# Designing a minibinder against glycine cleavage system protein H

The target is a bacterial glycine cleavage system protein H. The site is a patch of strands and loops that mixes hydrophobic and charged side chains.

Target sequence: MSNIEQYVEIEDCWVGQCGQEFYVGLLPSTIEKIGNVTFVDRIPIGKILSKGAIIGILETSKLGDWPLKSPVNALVLAFNDKLNKNPALCIACDMDENWIVKCRVQGISVISDLGEARTR

Starting binder: DDELERMERYVKKQKKFMKKYIRRRKEGGKENDELELILRVLKRIHRIIKRLRRAKESGEFSEELEKEIEHLYRRVREIFKLIDKLMEEMENQ

Structure prediction before any mutation:
């Protein structure tokens, strides 16, 4: 169970901090744009994410195969494996459940260095 | 019928091309995880085309099948556009 306290909005994503770890998920505005999600590519642990690079391609109801771009430079620590059997979870309204990856953001230890932090 | 066969040919060609392009870039030290993601999508799309072709060739006729075929056309067009865009970006670097 994650205890995300603060988050920032970057491009299509929210990025939230829990301790030294960061979570990445889809913003409500992104969810409205893409619609339902029926497939999410698994992102392997240990992958290096580059900001702006495609890290997965989602099968969506409104926009078809939609490329998800990373909001940060980061090292993947975990993928939300619940998405394998329930991809629609990534469009739920709960940050504890709808996150896609957990990561360590390169050179960043506090969320306010990523942008304007919001309280959950 | 002829449309699905044509679509499968295009997707097969693109898969072969993408595999060669990825290999060439790896040999030149320019690996790209985005291209690997796209190749996986092409493989999934190819499997779907095969399934729909079998259904249509067996004489299956339904509004649902026709909707699946129409949706598939959109997916193929969108993934090909994404491929062209990515390759242009990488060649301009």

All structures and outcomes here are model predictions, and none has been measured.

The 93-residue binder rests its helices 2 and 3 on target residues including F39, D41, I54, I57, E59, D65 and P67. Each step mutates the template, meaning the best design so far, and is compared with it.

## Step 1: I79→Y

Binder I79, in helix 3, grazes target I57. What happens with tyrosine there?

The variant scores below the template and has no reliable pose. The ring may be too bulky for the space.

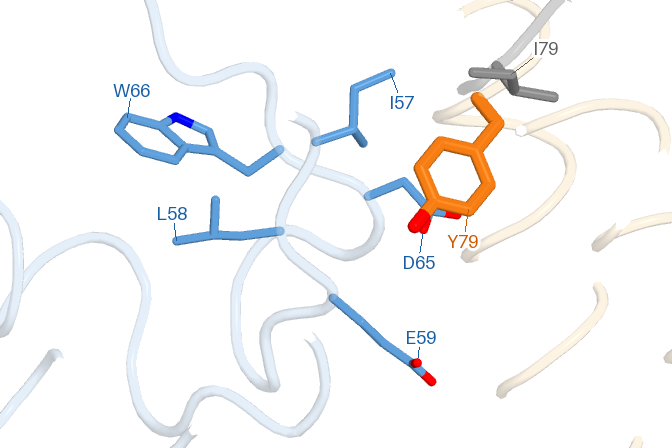
I79→Y near target I57, E59 and D65, with the old side chain gray, the new one orange and target residues blue. In every panel, a dashed line is a polar contact in that particular model; the text follows the consensus of the predictions, so the two can differ.

## Step 2: L86→I

Binder L86, in helix 3, makes no lasting target contact. How does isoleucine compare?

Predicted binding is essentially unchanged, so the template stays. I86 reaches target I54 while binder E34 loses its packing on target A53, changes that may offset each other.

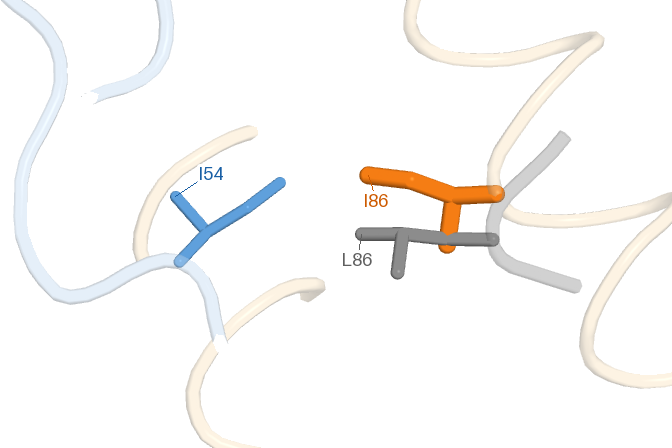
L86→I beside target I54.

## Step 3: K15→I

Binder K15 sits in helix 1, without steady contact with the target. What does a hydrophobic replacement do?

It ranks higher and becomes the template. I15 makes no steady contact either, so the interface does not explain the gain. An effect on the binder's own fold is possible.

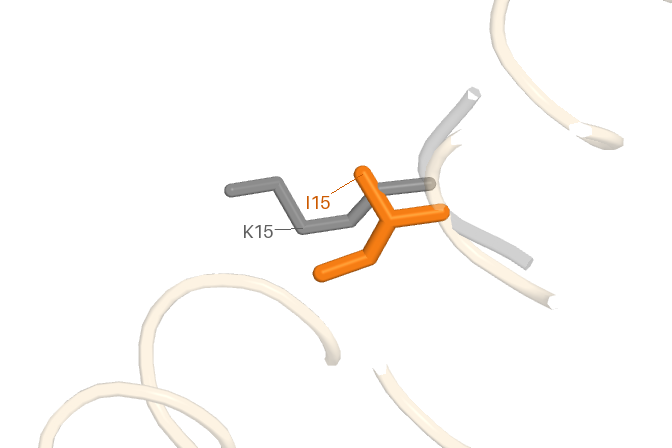
K15→I, with no target residue near enough to draw.

## Step 4: R75→L

Binder R75, in helix 3, lies against target E59 and forms salt bridges with E59 and D65. How does leucine fare?

It scores far below the template, and the model cannot place the binder with confidence. The likely cause is that leucine offers these carboxylates no positive charge.

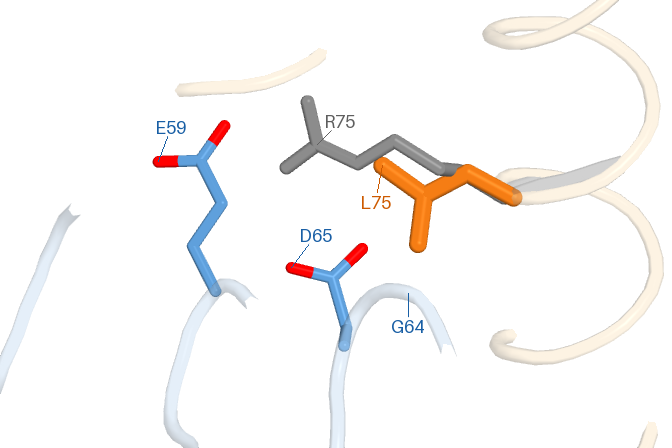
R75→L near target E59, G64 and D65.

## Step 5: E34→Q

Binder E34, in helix 2, rests on target A53 and I54 and hydrogen-bonds to the I54 backbone. What follows from swapping acid for amide?

Predicted binding is greatly reduced, with no dependable pose. Glutamine is nearly the same size, so the charge probably matters: a carboxylate is a stronger acceptor for a backbone NH.

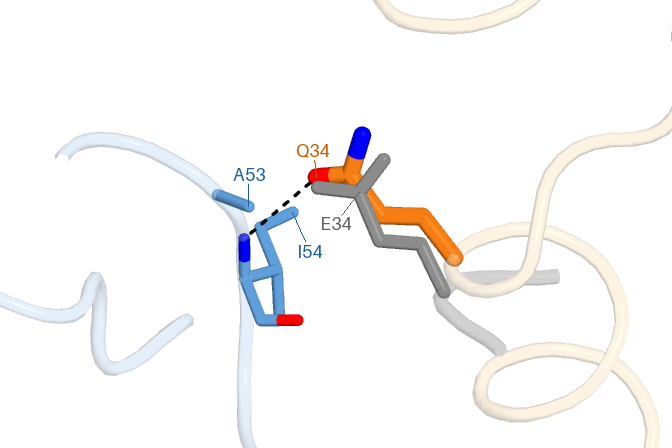
E34→Q beside target A53 and I54.

## Step 6: R75→S

Binder R75 pairs with target E59 and D65. What does a small polar residue do in its place?

This variant ranks far lower, and its placement is uncertain. Serine, like leucine, lacks arginine's reach and charge, which suggests that polarity alone is not enough.

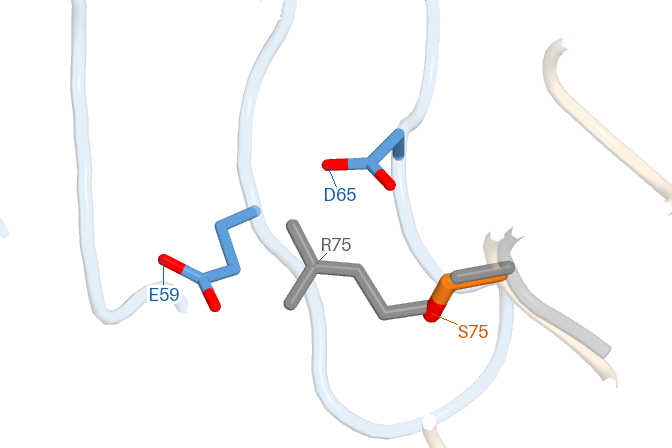
R75→S near target E59 and D65.

## Step 7: E78→S

Binder E78, in helix 3, has no persistent target contact. What is the effect of serine here?

The design scores far above the template and replaces it. S78 hydrogen-bonds to the backbone of target D65. Binder R75 now packs against D65 and binder L82 against target I57, although binder R44 loses a salt bridge to target E59. Removing a long acidic side chain near D65 probably relieves repulsion and lets the helix settle closer.

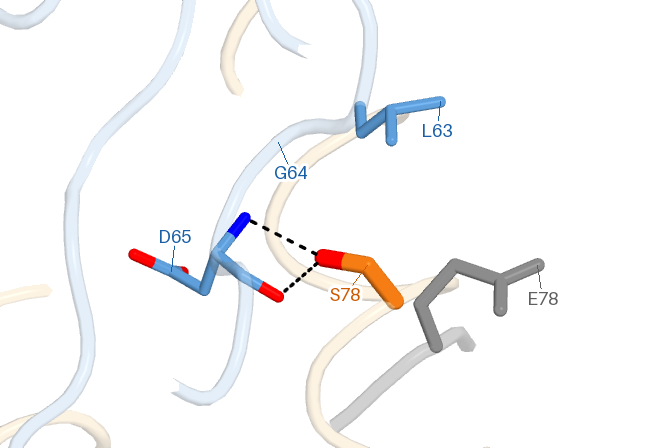
E78→S beside target L63, G64 and D65.

## Step 8: R40→G and R44→P

In helix 2, binder R40 and R44 form salt bridges with target D41, and R44 also leans on target F39. How do glycine and proline fare?

The pair is far inferior by the score and yields no trustworthy pose. Both mutations remove a positive charge and tend to destabilize a helix, so neither can be singled out.

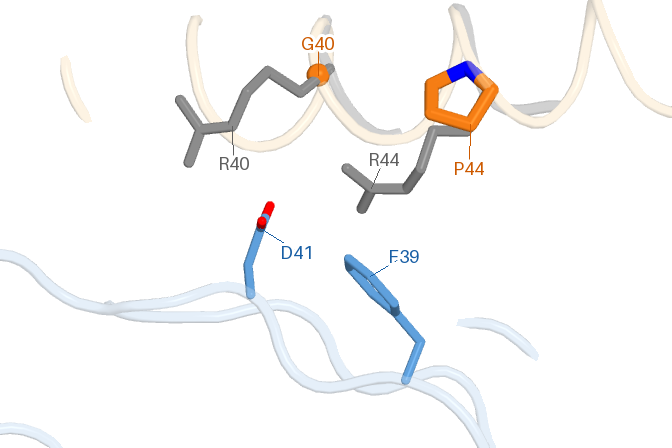
R40→G and R44→P near target F39 and D41.

## Step 9: I79→V

In the current template, binder I79 touches target D65. What comes of shortening it to valine?

Predicted binding is reduced. V79 still touches D65, and binder I38 reaches target I57. However, the binder loses R75's packing on D65, S78's hydrogen bond and L82's contact with target I54. Given the tyrosine result too, isoleucine's size may be what seats helix 3.

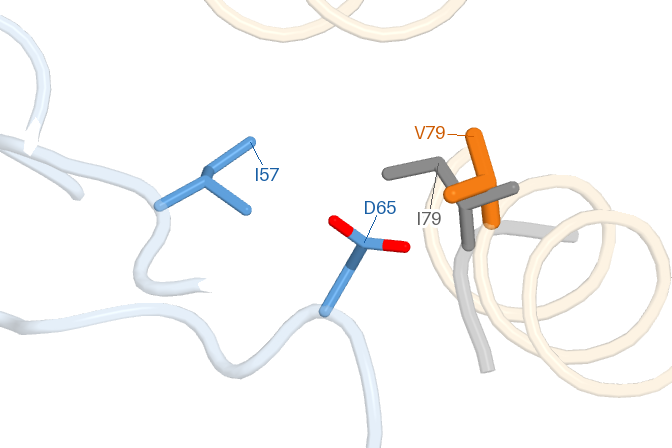
I79→V near target I57 and D65.

## Step 10: R74→D

Binder R74, in helix 3, lies against target G64. What does reversing its charge do?

The variant ranks lower. D74 makes no steady contact, and the same R75, S78 and L82 contacts disappear as in step 9, though binder R44 regains its bridge to target E59. Aspartate is probably too short to reach the loop and may be repelled by nearby target acids.

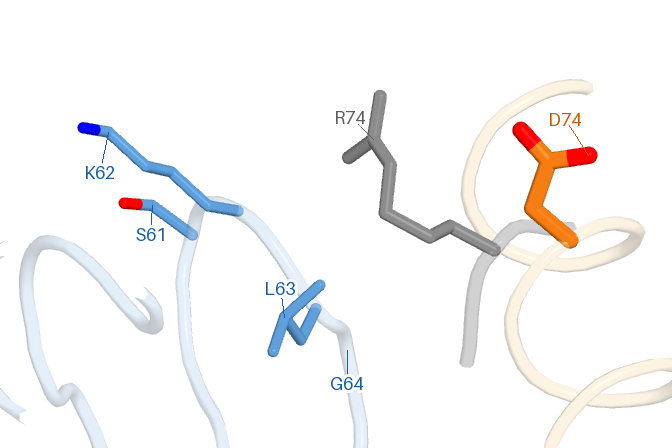
R74→D beside the target loop from S61 to G64.

## Step 11: R74→Y and L82→I

Binder R74 touches target G64, while binder L82, further along helix 3, sits on target I54, I57 and P67. How do tyrosine and isoleucine fare together?

They score about level with the template, which is retained. Y74 hydrogen-bonds to the backbone of target K62 and covers L63 and G64. I82 keeps target I57 and P67 but trades I54 for W66. The new contacts bring no clear net gain, and the separate effects are unknown.

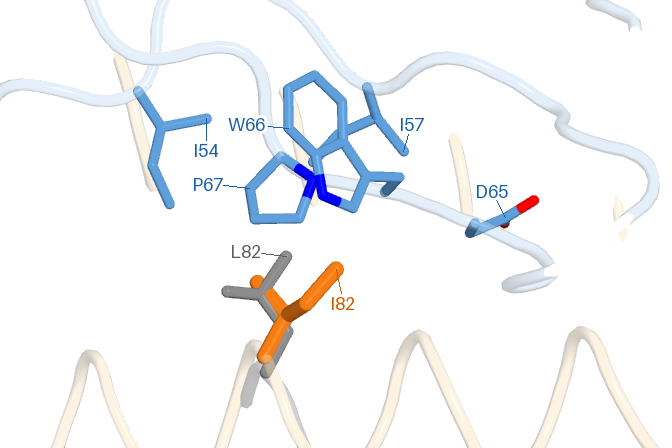
L82→I among target I54, I57, W66 and P67.

## Step 12: R44→E

Binder R44 rests on target F39 and pairs with target D41. What happens with glutamate?

Predicted binding drops steeply, and no convincing pose emerges. An attraction to D41 presumably becomes a repulsion. This single mutation shows that position 44 is sensitive even with binder R40 intact.

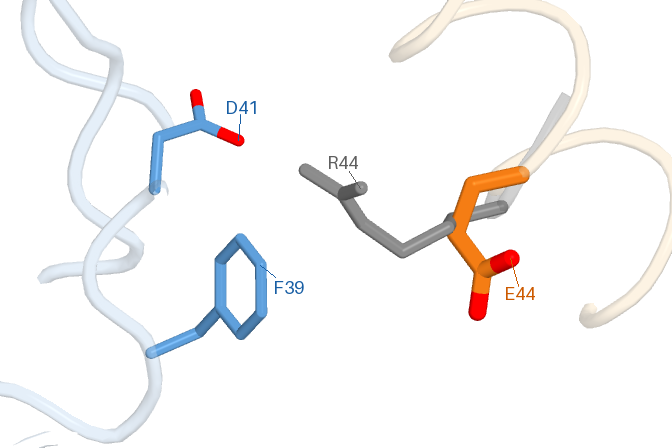
R44→E near target F39 and D41.

## Step 13: L37→M and V41→A

In helix 2, binder L37 lies along target I54, I55 and G56, and binder V41 meets target I57. What do methionine and alanine change?

The ranking hardly moves, and the template stays. M37 keeps leucine's contacts, while A41 only brushes target I57 and D65. Binder L82 loses I57, but binder R44 bridges to target E59 and binder R75 reaches target G64. Small adjustments seem to compensate for the looser packing.

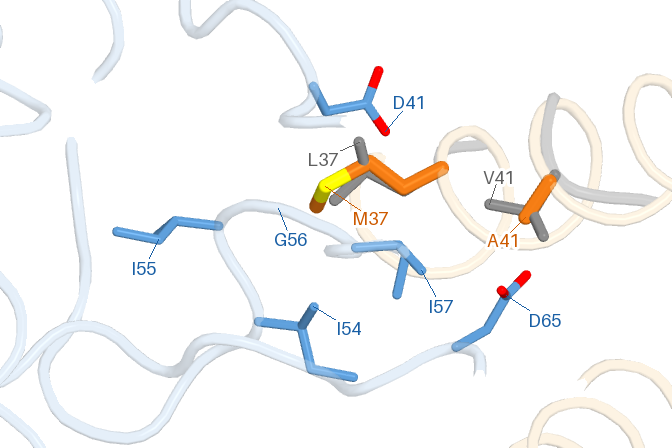
L37→M and V41→A along target I54 to I57.

## Step 14: V41→I

Binder V41 packs against target I57. What does an extra carbon do?

The variant falls far below the template in score and lacks a reliable pose. Since alanine is tolerated alongside M37, the likely problem is crowding against I57.

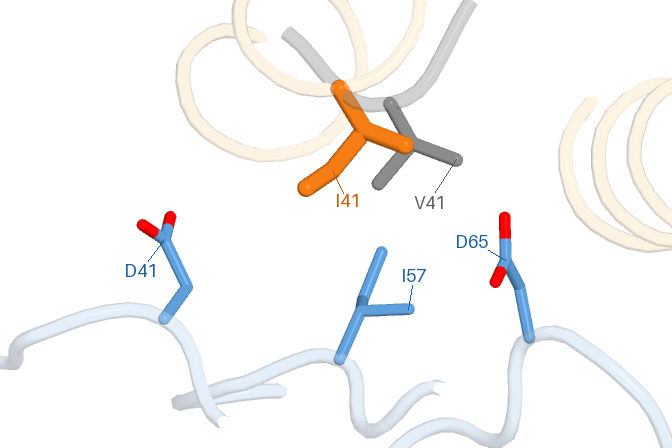
Binder V41→I near target D41, I57 and D65.

## Step 15: I79→R

Binder I79 contacts the acidic target D65. How does arginine compare?

It is much inferior by the score, with the binder's position left uncertain. Despite the nearby acid, a long charged side chain probably does not fit. Tyrosine, valine and arginine together point to a snug space suited to isoleucine.

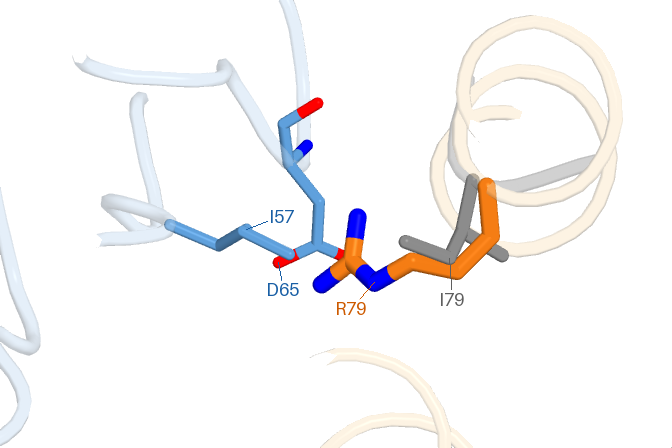
I79→R near target I57 and D65.

## Step 16: L82→P

Binder L82 covers target I54, I57 and P67. What is the result with proline?

The design ranks far lower, and the model settles on no firm pose. Proline probably distorts helix 3 and covers less of this hydrophobic patch.

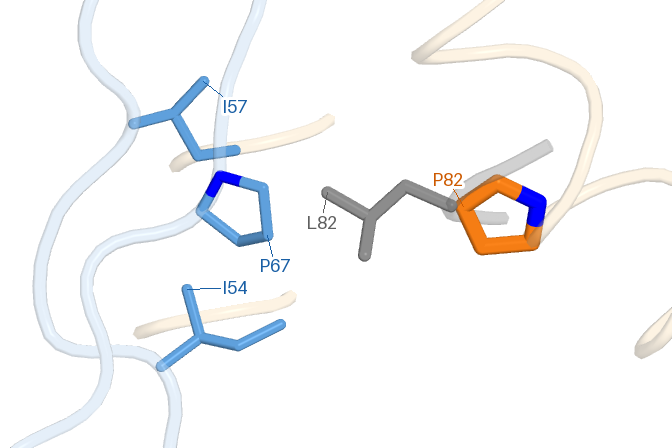
L82→P near target I54, I57 and P67.

## Step 17: R74→K and L82→I

Binder R74 contacts target G64, and binder L82 contacts target I54, I57 and P67. How does lysine fare in combination with isoleucine?

Predicted binding is improved, and both mutations enter the template. K74 hydrogen-bonds to the backbone of target S61 and lies on L63 and G64. I82 meets target I57, D65, W66 and P67, while binder R40 loses its bridge to target D41.

Step 11 differs only at position 74, so lysine is favored over tyrosine in this setting, perhaps because its flexible, positive tip suits the loop backbone. The contribution of L82→I is never isolated.

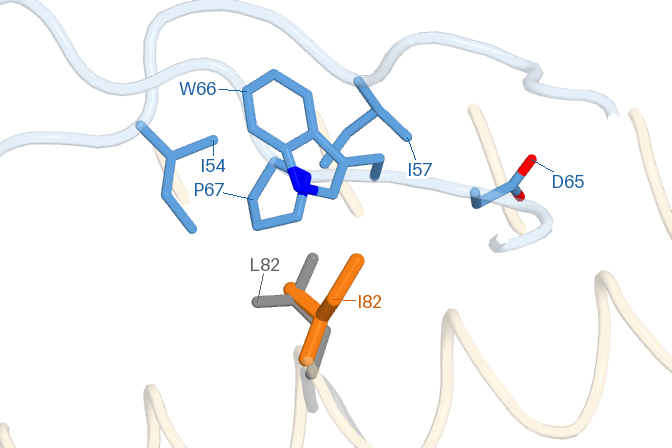
L82→I among target I57, D65, W66 and P67.

## What the target wants from a binder

The best design carries K15→I, R74→K, E78→S and L82→I. It scores far above the start, with a confidently predicted interface.

Final binder: DDELERMERYVKKQIKFMKKYIRRRKEGGKENDELELILRVLKRIHRIIKRLRRAKESGEFSEELEKEIEHLYKRVRSIFKIIDKLMEEMENQ

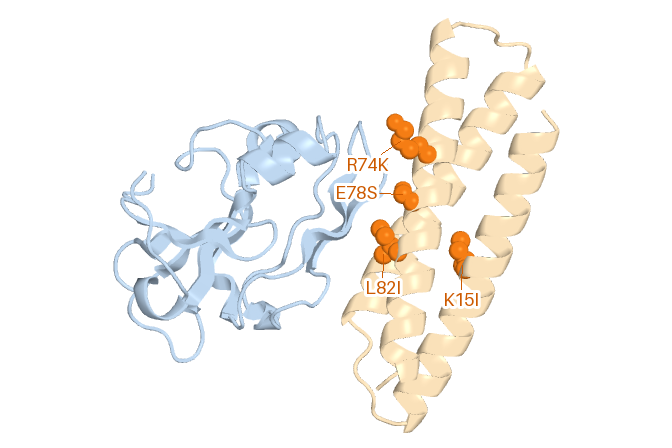
The final complex, with the target pale blue, the binder pale orange and the mutated side chains as orange spheres.

The predictions favor positive charge opposite the target's acids: binder R44 at target D41, and binder R75 at target E59 and D65. Binder D33 also pairs with target K47, though no step tests it.

They also favor hydrogen bonds to the target's backbone, from an acidic binder E34 to I54, a small S78 to D65 and a long K74 to S61.

Around target I57, they favor closely fitted hydrophobic side chains: leucine or methionine at binder position 37, nothing larger than valine at 41, isoleucine at 79, and isoleucine or leucine at 82. Isoleucine at 15 helps for reasons the contacts do not show.

The predictions argue against acids at binder positions 44, 74 and 78, neutral replacements for E34 or R75, extra bulk at 41 or 79, and proline within the contacting helices.